# A minibinder for a Sphingobium sigma-70 region 4 protein

The target was an RNA polymerase sigma-70 region 4 domain-containing protein from Sphingobium.

Target sequence: MTDRPRMDPWRQLAARFRHGDITPIELRRVARAVDALPDDLHHIFCQCRFEGLSFAEIGEGLDISAEEARRKVAGIIALISHDTERQARAEARWRRLLSFWRWP

Starting binder: MSEEEREKLLKKLEKEVVKKMKKLAKAIKEGKSKEEIEKAKKELKEAIKKTLKVEYEGFPDEAIEKLTNDLHKEIVKGLQ

Backbone model:
Amino acid sequence: MTDRPRMDPWRQLAARFRHGDITPIELRRVARAVDALPDDLHHIFCQCRFEGLSFAEIGEGLDISAEEARRKVAGIIALISHDTERQARAEARWRRLLSFWRWP
Amino acid sequence: MSEEEREKLLKKLEKEVVKKMKKLAKAIKEGKSKEEIEKAKKELKEAIKKTLKVEYEGFPDEAIEKLTNDLHKEIVKGLQ
Repeated sequence: MTDRPRMDPWRQLAARFRHGDITPIELRRVARAVDALPDDLHHIFCQCRFEGLSFAEIGEGLDISAEEARRKVAGIIALISHDTERQARAEARWRRLLSFWRWP
Repeated sequence: MSEEEREKLLKKLEKEVVKKMKKLAKAIKEGKSKEEIEKAKKELKEAIKKTLKVEYEGFPDEAIEKLTNDLHKEIVKGLQ
């Protein structure tokens, strides 16, 4: 029952996107963004992506409509997307800063 | 905080990181004591951590600490 974190859910997510549309770097950014979600949002995301619950099923658990659940999931995906863009900008900023040190 | 304020803070923190990198590089070049070099390394690590806390706002402390340690180790290696 307690998870073995060696095979975290984001590796399973990558397998489900089978076309290789996610590079290892992009997958890492998504995993970090998901892991940073507040617990309630993380739970909802996992229900949708890993447990395969419909918006109606998610809504029942939250005592909201299926349409409200859909909007909530869309908001979570937007947060993940925003966080992955932030990570990319942070990584680029650090690369630029450190390359200064290598060039006289 | 606003995006504009956030960007100004990041630019300030970036300058602090560069300042601490210069201080550490100078201490190594001048053959300062091991204690002085370790103090400079620690000050650099704190500047990196402050910057990452802003860049990775909301991330778990463990993730920020790992990112900090990885960057700090890489930078220190490059300064030698």

All structures and binding effects described here were computed, not measured in a laboratory.

## The binder's loop and its flanking helices

In our computational screen, mutating leucine 10 to tyrosine, glutamate 57 to threonine and glycine 58 to aspartate was predicted to weaken binding sharply. Leu10 and Gly58 had only grazed the target's Arg93 and Ala36, respectively, while the backbone of Glu57 hydrogen-bonded to its Arg86. The variant could not be placed reliably, and no single mutation could be blamed.

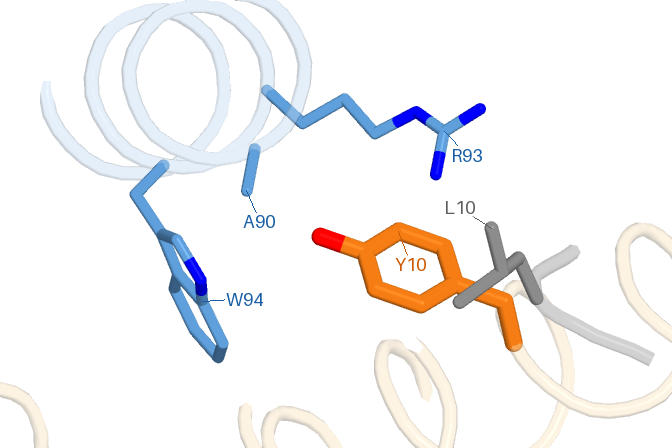
Leucine 10 to tyrosine near Ala90, Arg93 and Trp94, with the old side chain gray, the new one orange and target residues blue. Dashes in these pictures mark polar contacts in a single prediction; the text counts only contacts that most of the models share.

Changing isoleucine 48 to phenylalanine, tyrosine 56 to asparagine and phenylalanine 59 to asparagine seemed to diminish predicted affinity greatly. On the target, Ile48 had rested against Trp94, Tyr56 against Gln87 and Ala90, and Phe59 against Arg32, Ala36 and Gln87. No convincing complex emerged, perhaps because small, polar asparagines could not cover the surface the rings had.

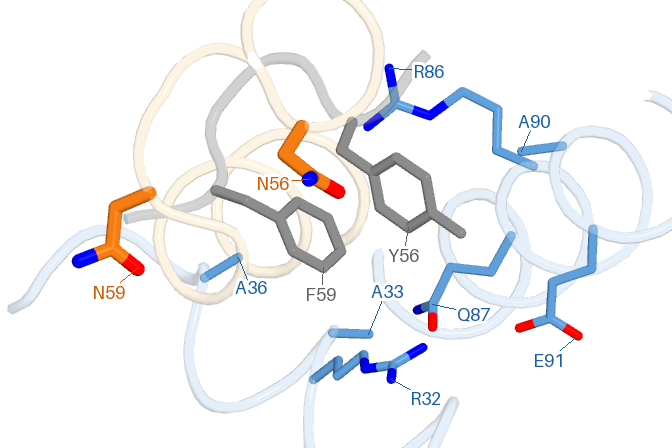
Phenylalanine 59 and tyrosine 56 to asparagine, overlaid on the earlier pose near target Arg32, Ala36, Gln87 and Ala90.

Carrying leucine 10 to glutamine, glutamate 57 to glutamine and proline 60 to alanine, the binder was expected to attach far less firmly. Its placement became uncertain. Pro60 had lain against the target's Ala36 and probably stiffened the loop, though the other mutations may also have mattered.

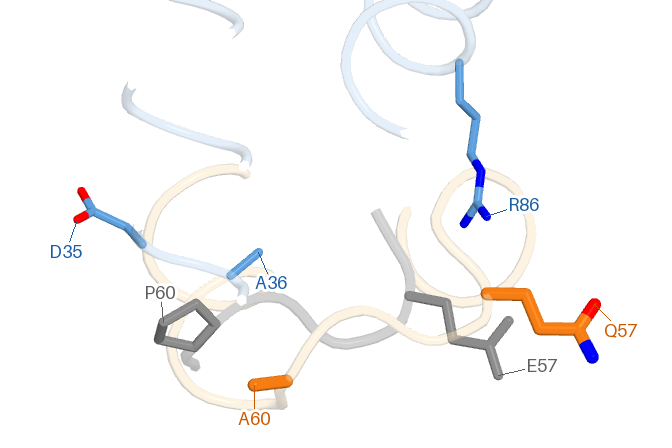
Glutamate 57 to glutamine and proline 60 to alanine near target Asp35, Ala36 and Arg86.

The glycine 58 to lysine change alone greatly decreased predicted affinity, leaving no dependable pose. Losing a glancing contact with the target's Ala36 hardly explained that. The loop may have needed glycine's backbone freedom or small size, which would also fit the earlier aspartate variant.

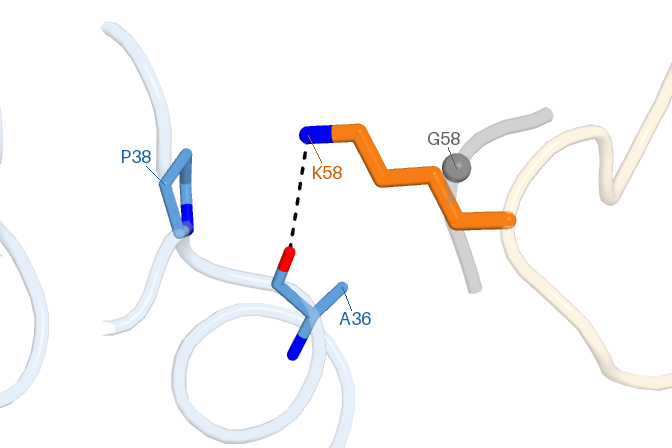
Glycine 58 to lysine beside target Ala36 and Pro38.

Mutating leucine 52 to phenylalanine, phenylalanine 59 to glutamate and isoleucine 75 to alanine was predicted to weaken binding severely. Leu52 had met the target's Trp94, and Ile75 its Leu98. The variant had no clear binding mode; crowding at 52 or lost hydrophobic surface at 59 and 75 could each have contributed.

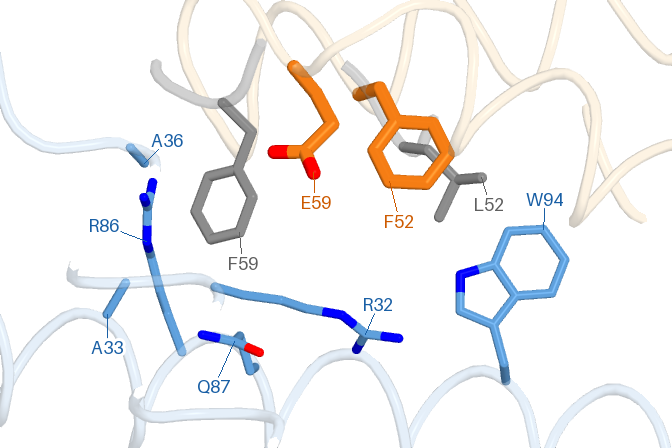
Phenylalanine 59 to glutamate and leucine 52 to phenylalanine, overlaid on the earlier pose near target Arg32, Ala36, Gln87 and Trp94.

Glutamate 55 to leucine seemed to diminish modelled affinity greatly. The glutamate had lain against the target's Ala90, formed a salt bridge with Arg93 and hydrogen-bonded to Trp94. Leucine could make neither polar interaction, and the absence of a credible complex suggested that this position needed a polar tip.

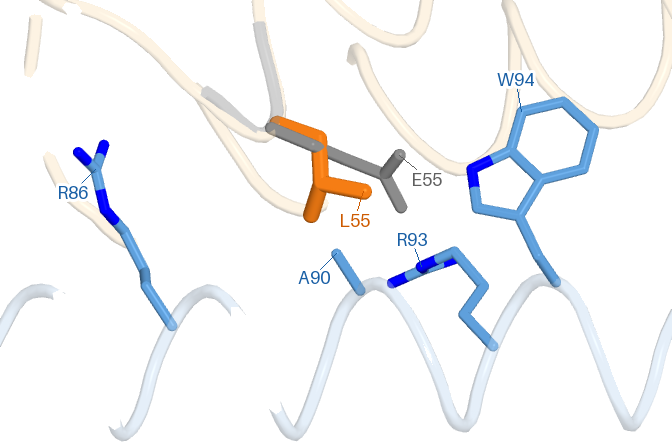
Glutamate 55 to leucine, overlaid on the earlier pose near target Ala90, Arg93 and Trp94.

## The helical face opposite Trp94 and Trp101

Carrying alanine 25 to threonine, isoleucine 75 to leucine and leucine 79 to alanine, the binder was expected to attach much less firmly. Thr25 made fuller contact with the target's Trp101 and Leu75 still met its Leu98, but Ala79 scarcely reached Trp101, which Leu79 had pressed against.

Elsewhere, the binder's Glu3 gained salt bridges to target Arg86 and Arg89, and its Val18 reached Phe100. However, Lys22, Glu57 and Phe59 lost their respective contacts with target Trp101, Arg86 and Gln87. The gains apparently did not make up for the losses.

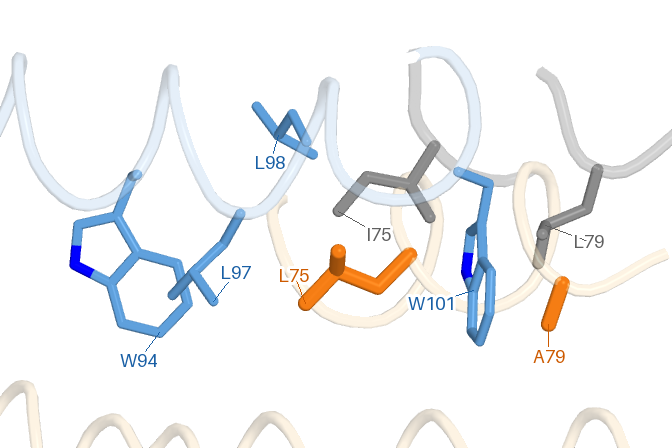
Isoleucine 75 to leucine and leucine 79 to alanine near target Leu98 and Trp101.

Together, leucine 10 to arginine, tyrosine 56 to alanine and leucine 79 to isoleucine greatly decreased predicted affinity. No pose was trustworthy. Arg10 may have repelled the target's Arg93, and Ala56 lacked the ring that had covered its Gln87 and Ala90; the effect of Ile79 could not be separated.

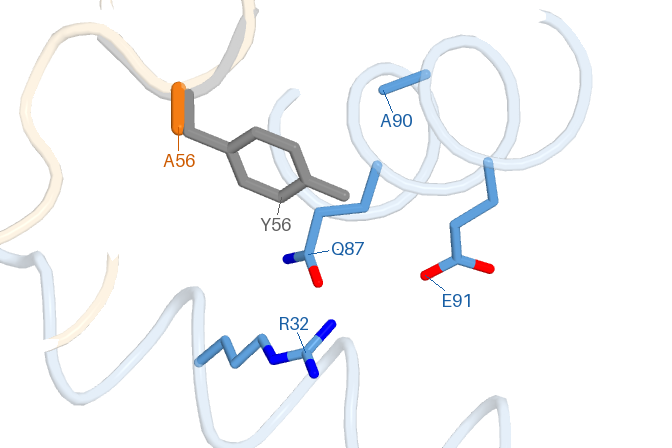
Tyrosine 56 to alanine, overlaid on the earlier pose near target Gln87 and Ala90.

Mutating glutamate 14 to aspartate, lysine 22 to valine and threonine 51 to methionine was predicted to weaken binding sharply. Glu14 had paired with the target's Arg93 and leaned on its Leu97, while Lys22 lay along Trp101 and Thr51 against Trp94. The complex became uncertain, possibly because the shorter side chains at 14 and 22 fell short of their partners.

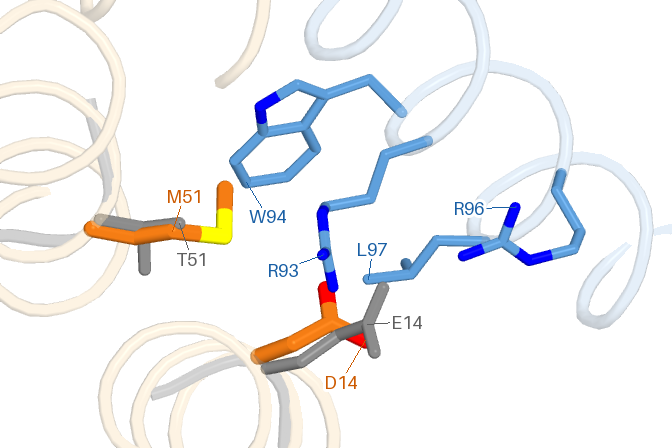
Glutamate 14 to aspartate and threonine 51 to methionine, overlaid on the earlier pose near target Arg93, Trp94 and Leu97.

## Positions around Arg86 and Arg93

Glutamate 55 to glutamine seemed to enhance predicted affinity, and this variant replaced the starting binder as the working design. Gln55 gave up the salt bridge to the target's Arg93 but kept the Ala90 contact and Trp94 hydrogen bond, while the binder's Leu67 gained a contact with target Arg32. Set beside leucine, this suggested that hydrogen bonding mattered more than charge here. A neutral amide may also have been cheaper to bury.

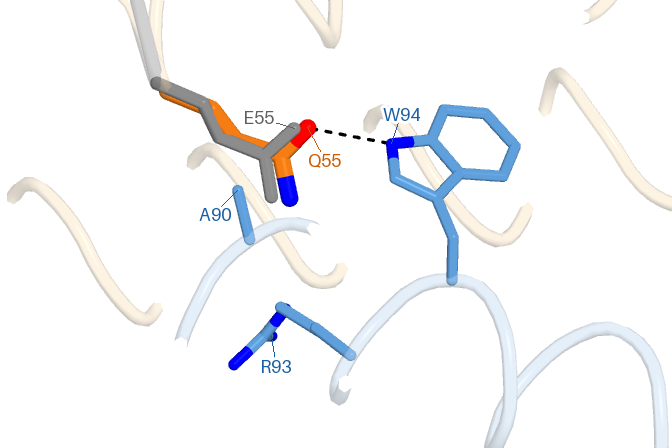
Glutamate 55 to glutamine among target Ala90, Arg93 and Trp94.

Carrying arginine 6 to threonine, glutamate 57 to alanine and leucine 79 to isoleucine on top of Gln55, the binder was expected to attach more firmly. This became the working design. Neither residue at position 6 touched the target consistently, and Ala57 kept the backbone hydrogen bond to target Arg86. Ile79 only brushed the target's Trp101 and Trp103, both of which Leu79 had by then pressed against.

These contacts did not explain the gain. Arg6 had sat near target Arg86 in the starting design, so removing its charge may have helped, but that was never tested alone.

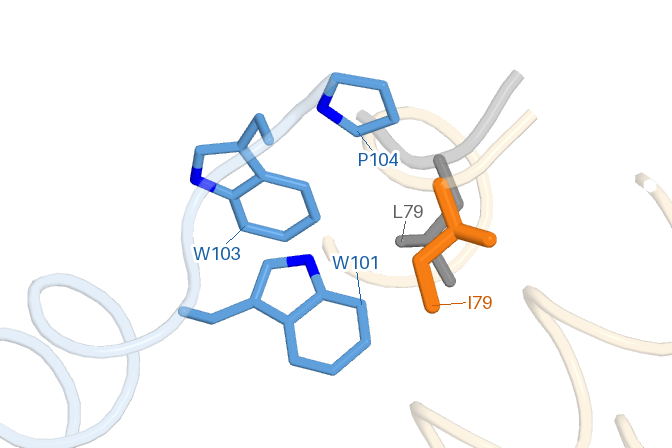
Leucine 79 to isoleucine near target Trp101 and Trp103.

## The first helix and neighboring contacts

Changing leucine 10 to tyrosine, glutamate 14 to tryptophan and methionine 21 to tyrosine greatly decreased predicted affinity relative to the new working design. There, Leu10 and Glu14 had both lain against the target's Arg93, and Met21 against its Leu98 and Trp101. The variant found no reliable pose, plausibly because the rings crowded this face and Trp14 could not form a salt bridge.

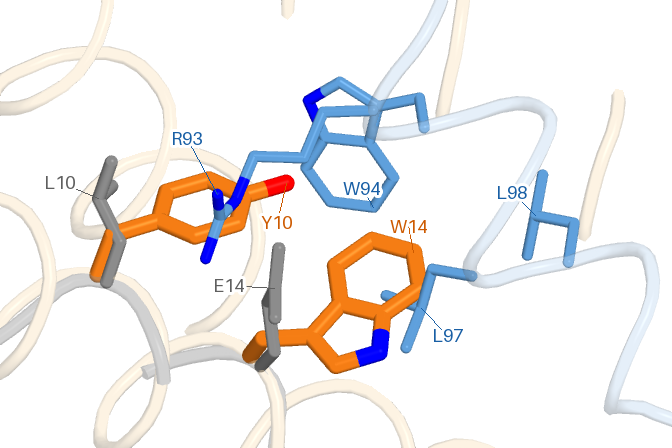
Glutamate 14 to tryptophan and leucine 10 to tyrosine, overlaid on the earlier pose near target Arg93, Trp94 and Leu97.

Mutating glutamate 7 to aspartate, glutamate 14 to aspartate and leucine 71 to threonine was predicted to weaken binding severely. Both glutamates had formed salt bridges with the target's Arg93, and Leu71 had met its Trp94. Placement was again doubtful. The aspartates kept the charge, so lost reach or poorer packing at 71 seemed likelier causes.

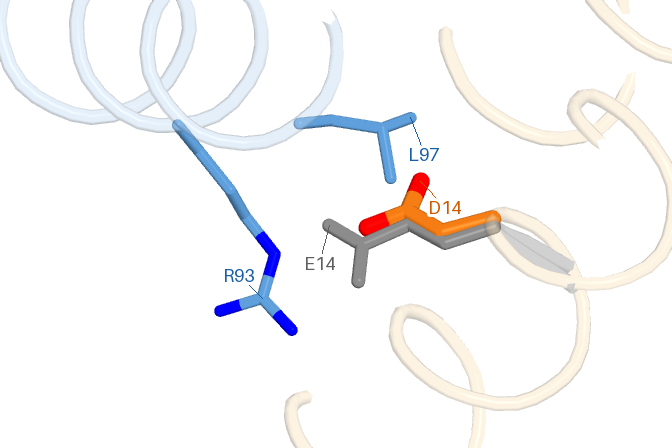
Glutamate 14 to aspartate, overlaid on the earlier pose near target Arg93 and Leu97.

Glutamate 7 to asparagine, glutamine 55 to methionine and phenylalanine 59 to leucine together seemed to diminish modelled affinity greatly. No convincing complex formed. Asn7 lacked the charge to pair with target Arg93, and Met55 was a poor hydrogen-bond partner for Trp94. Leu59 replaced a ring that by then spanned target Arg32, Ala36, Asp83, Arg86 and Gln87. Any of these losses might have been responsible.

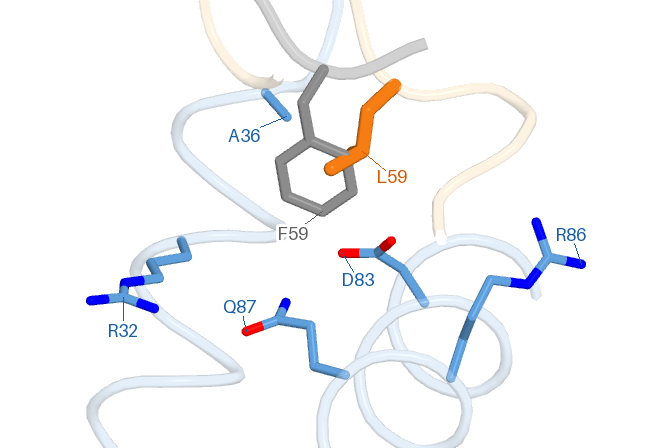
Phenylalanine 59 to leucine among target Arg32, Ala36, Asp83, Arg86 and Gln87.

Carrying only glutamate 14 to arginine, the binder was expected to attach far less firmly. It could not be positioned with confidence, probably because a positive charge replaced the acid that had paired with the target's Arg93.

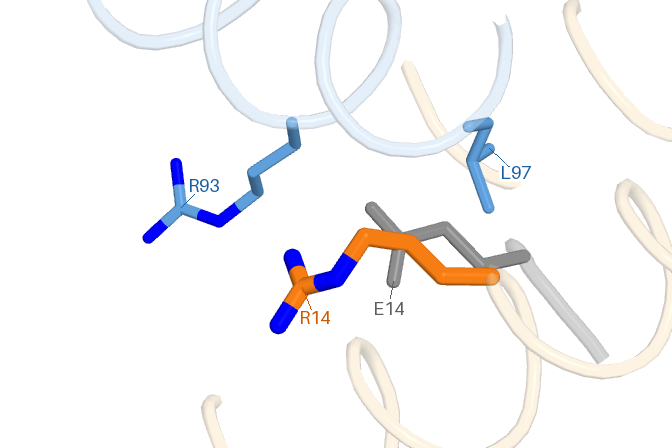
Glutamate 14 to arginine near target Arg93 and Leu97.

The combination of glutamate 14 to isoleucine, lysine 22 to tryptophan and threonine 51 to leucine greatly decreased predicted affinity, and no clear pose remained. Ile14 could not pair with target Arg93, while the bulkier residues at 22 and 51 may have crowded target Trp101 and Trp94.

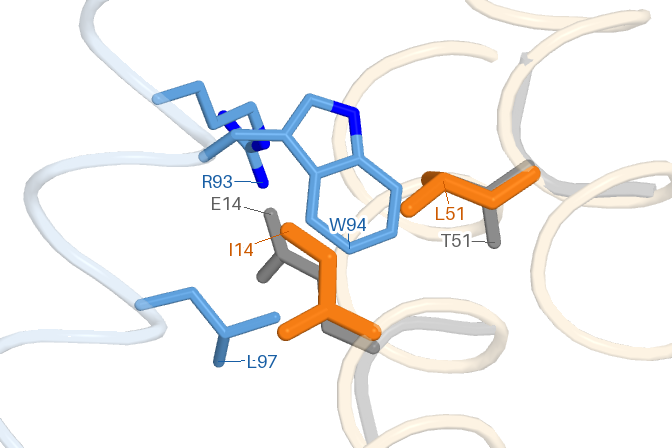
Glutamate 14 to isoleucine and threonine 51 to leucine, overlaid on the earlier pose near target Arg93, Trp94 and Leu97.

## The interface as a whole

The best design carried arginine 6 to threonine, glutamate 55 to glutamine, glutamate 57 to alanine and leucine 79 to isoleucine. It had a confidently modelled interface and was predicted to bind better than the start.

Final binder: MSEEETEKLLKKLEKEVVKKMKKLAKAIKEGKSKEEIEKAKKELKEAIKKTLKVQYAGFPDEAIEKLTNDLHKEIVKGIQ

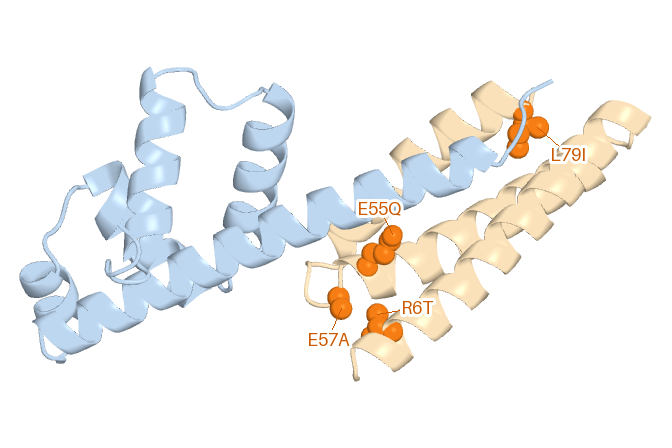
The final complex, with the target pale blue, the binder pale orange and side chains differing from the start as orange spheres.

The predictions favored a closely fitted, mostly nonpolar binder face along the target's C-terminal stretch. The binder's Val17, Ile48, Thr51, Leu52 and Leu71 surrounded target Trp94, while its Val18, Met21, Lys22, Ala25 and Ile75 covered target Leu97, Leu98 and Trp101. Aromatic rings at binder positions 56 and 59, with Pro60 and Leu67, covered the patch around target Arg32, Ala36 and Gln87.

They also favored glutamates at binder positions 7 and 14 to reach target Arg93, a neutral hydrogen-bonding glutamine at 55 for Trp94, and glycine at 58. The backbone at 55 and 57 engaged target Arg86.

The clearest things to avoid, each predicted from a single mutation, were arginine at 14, leucine at 55 and lysine at 58. Shortening the acids, removing the rings at 56 and 59 and adding bulk to the helical face were also disfavored, though only in combination with other mutations.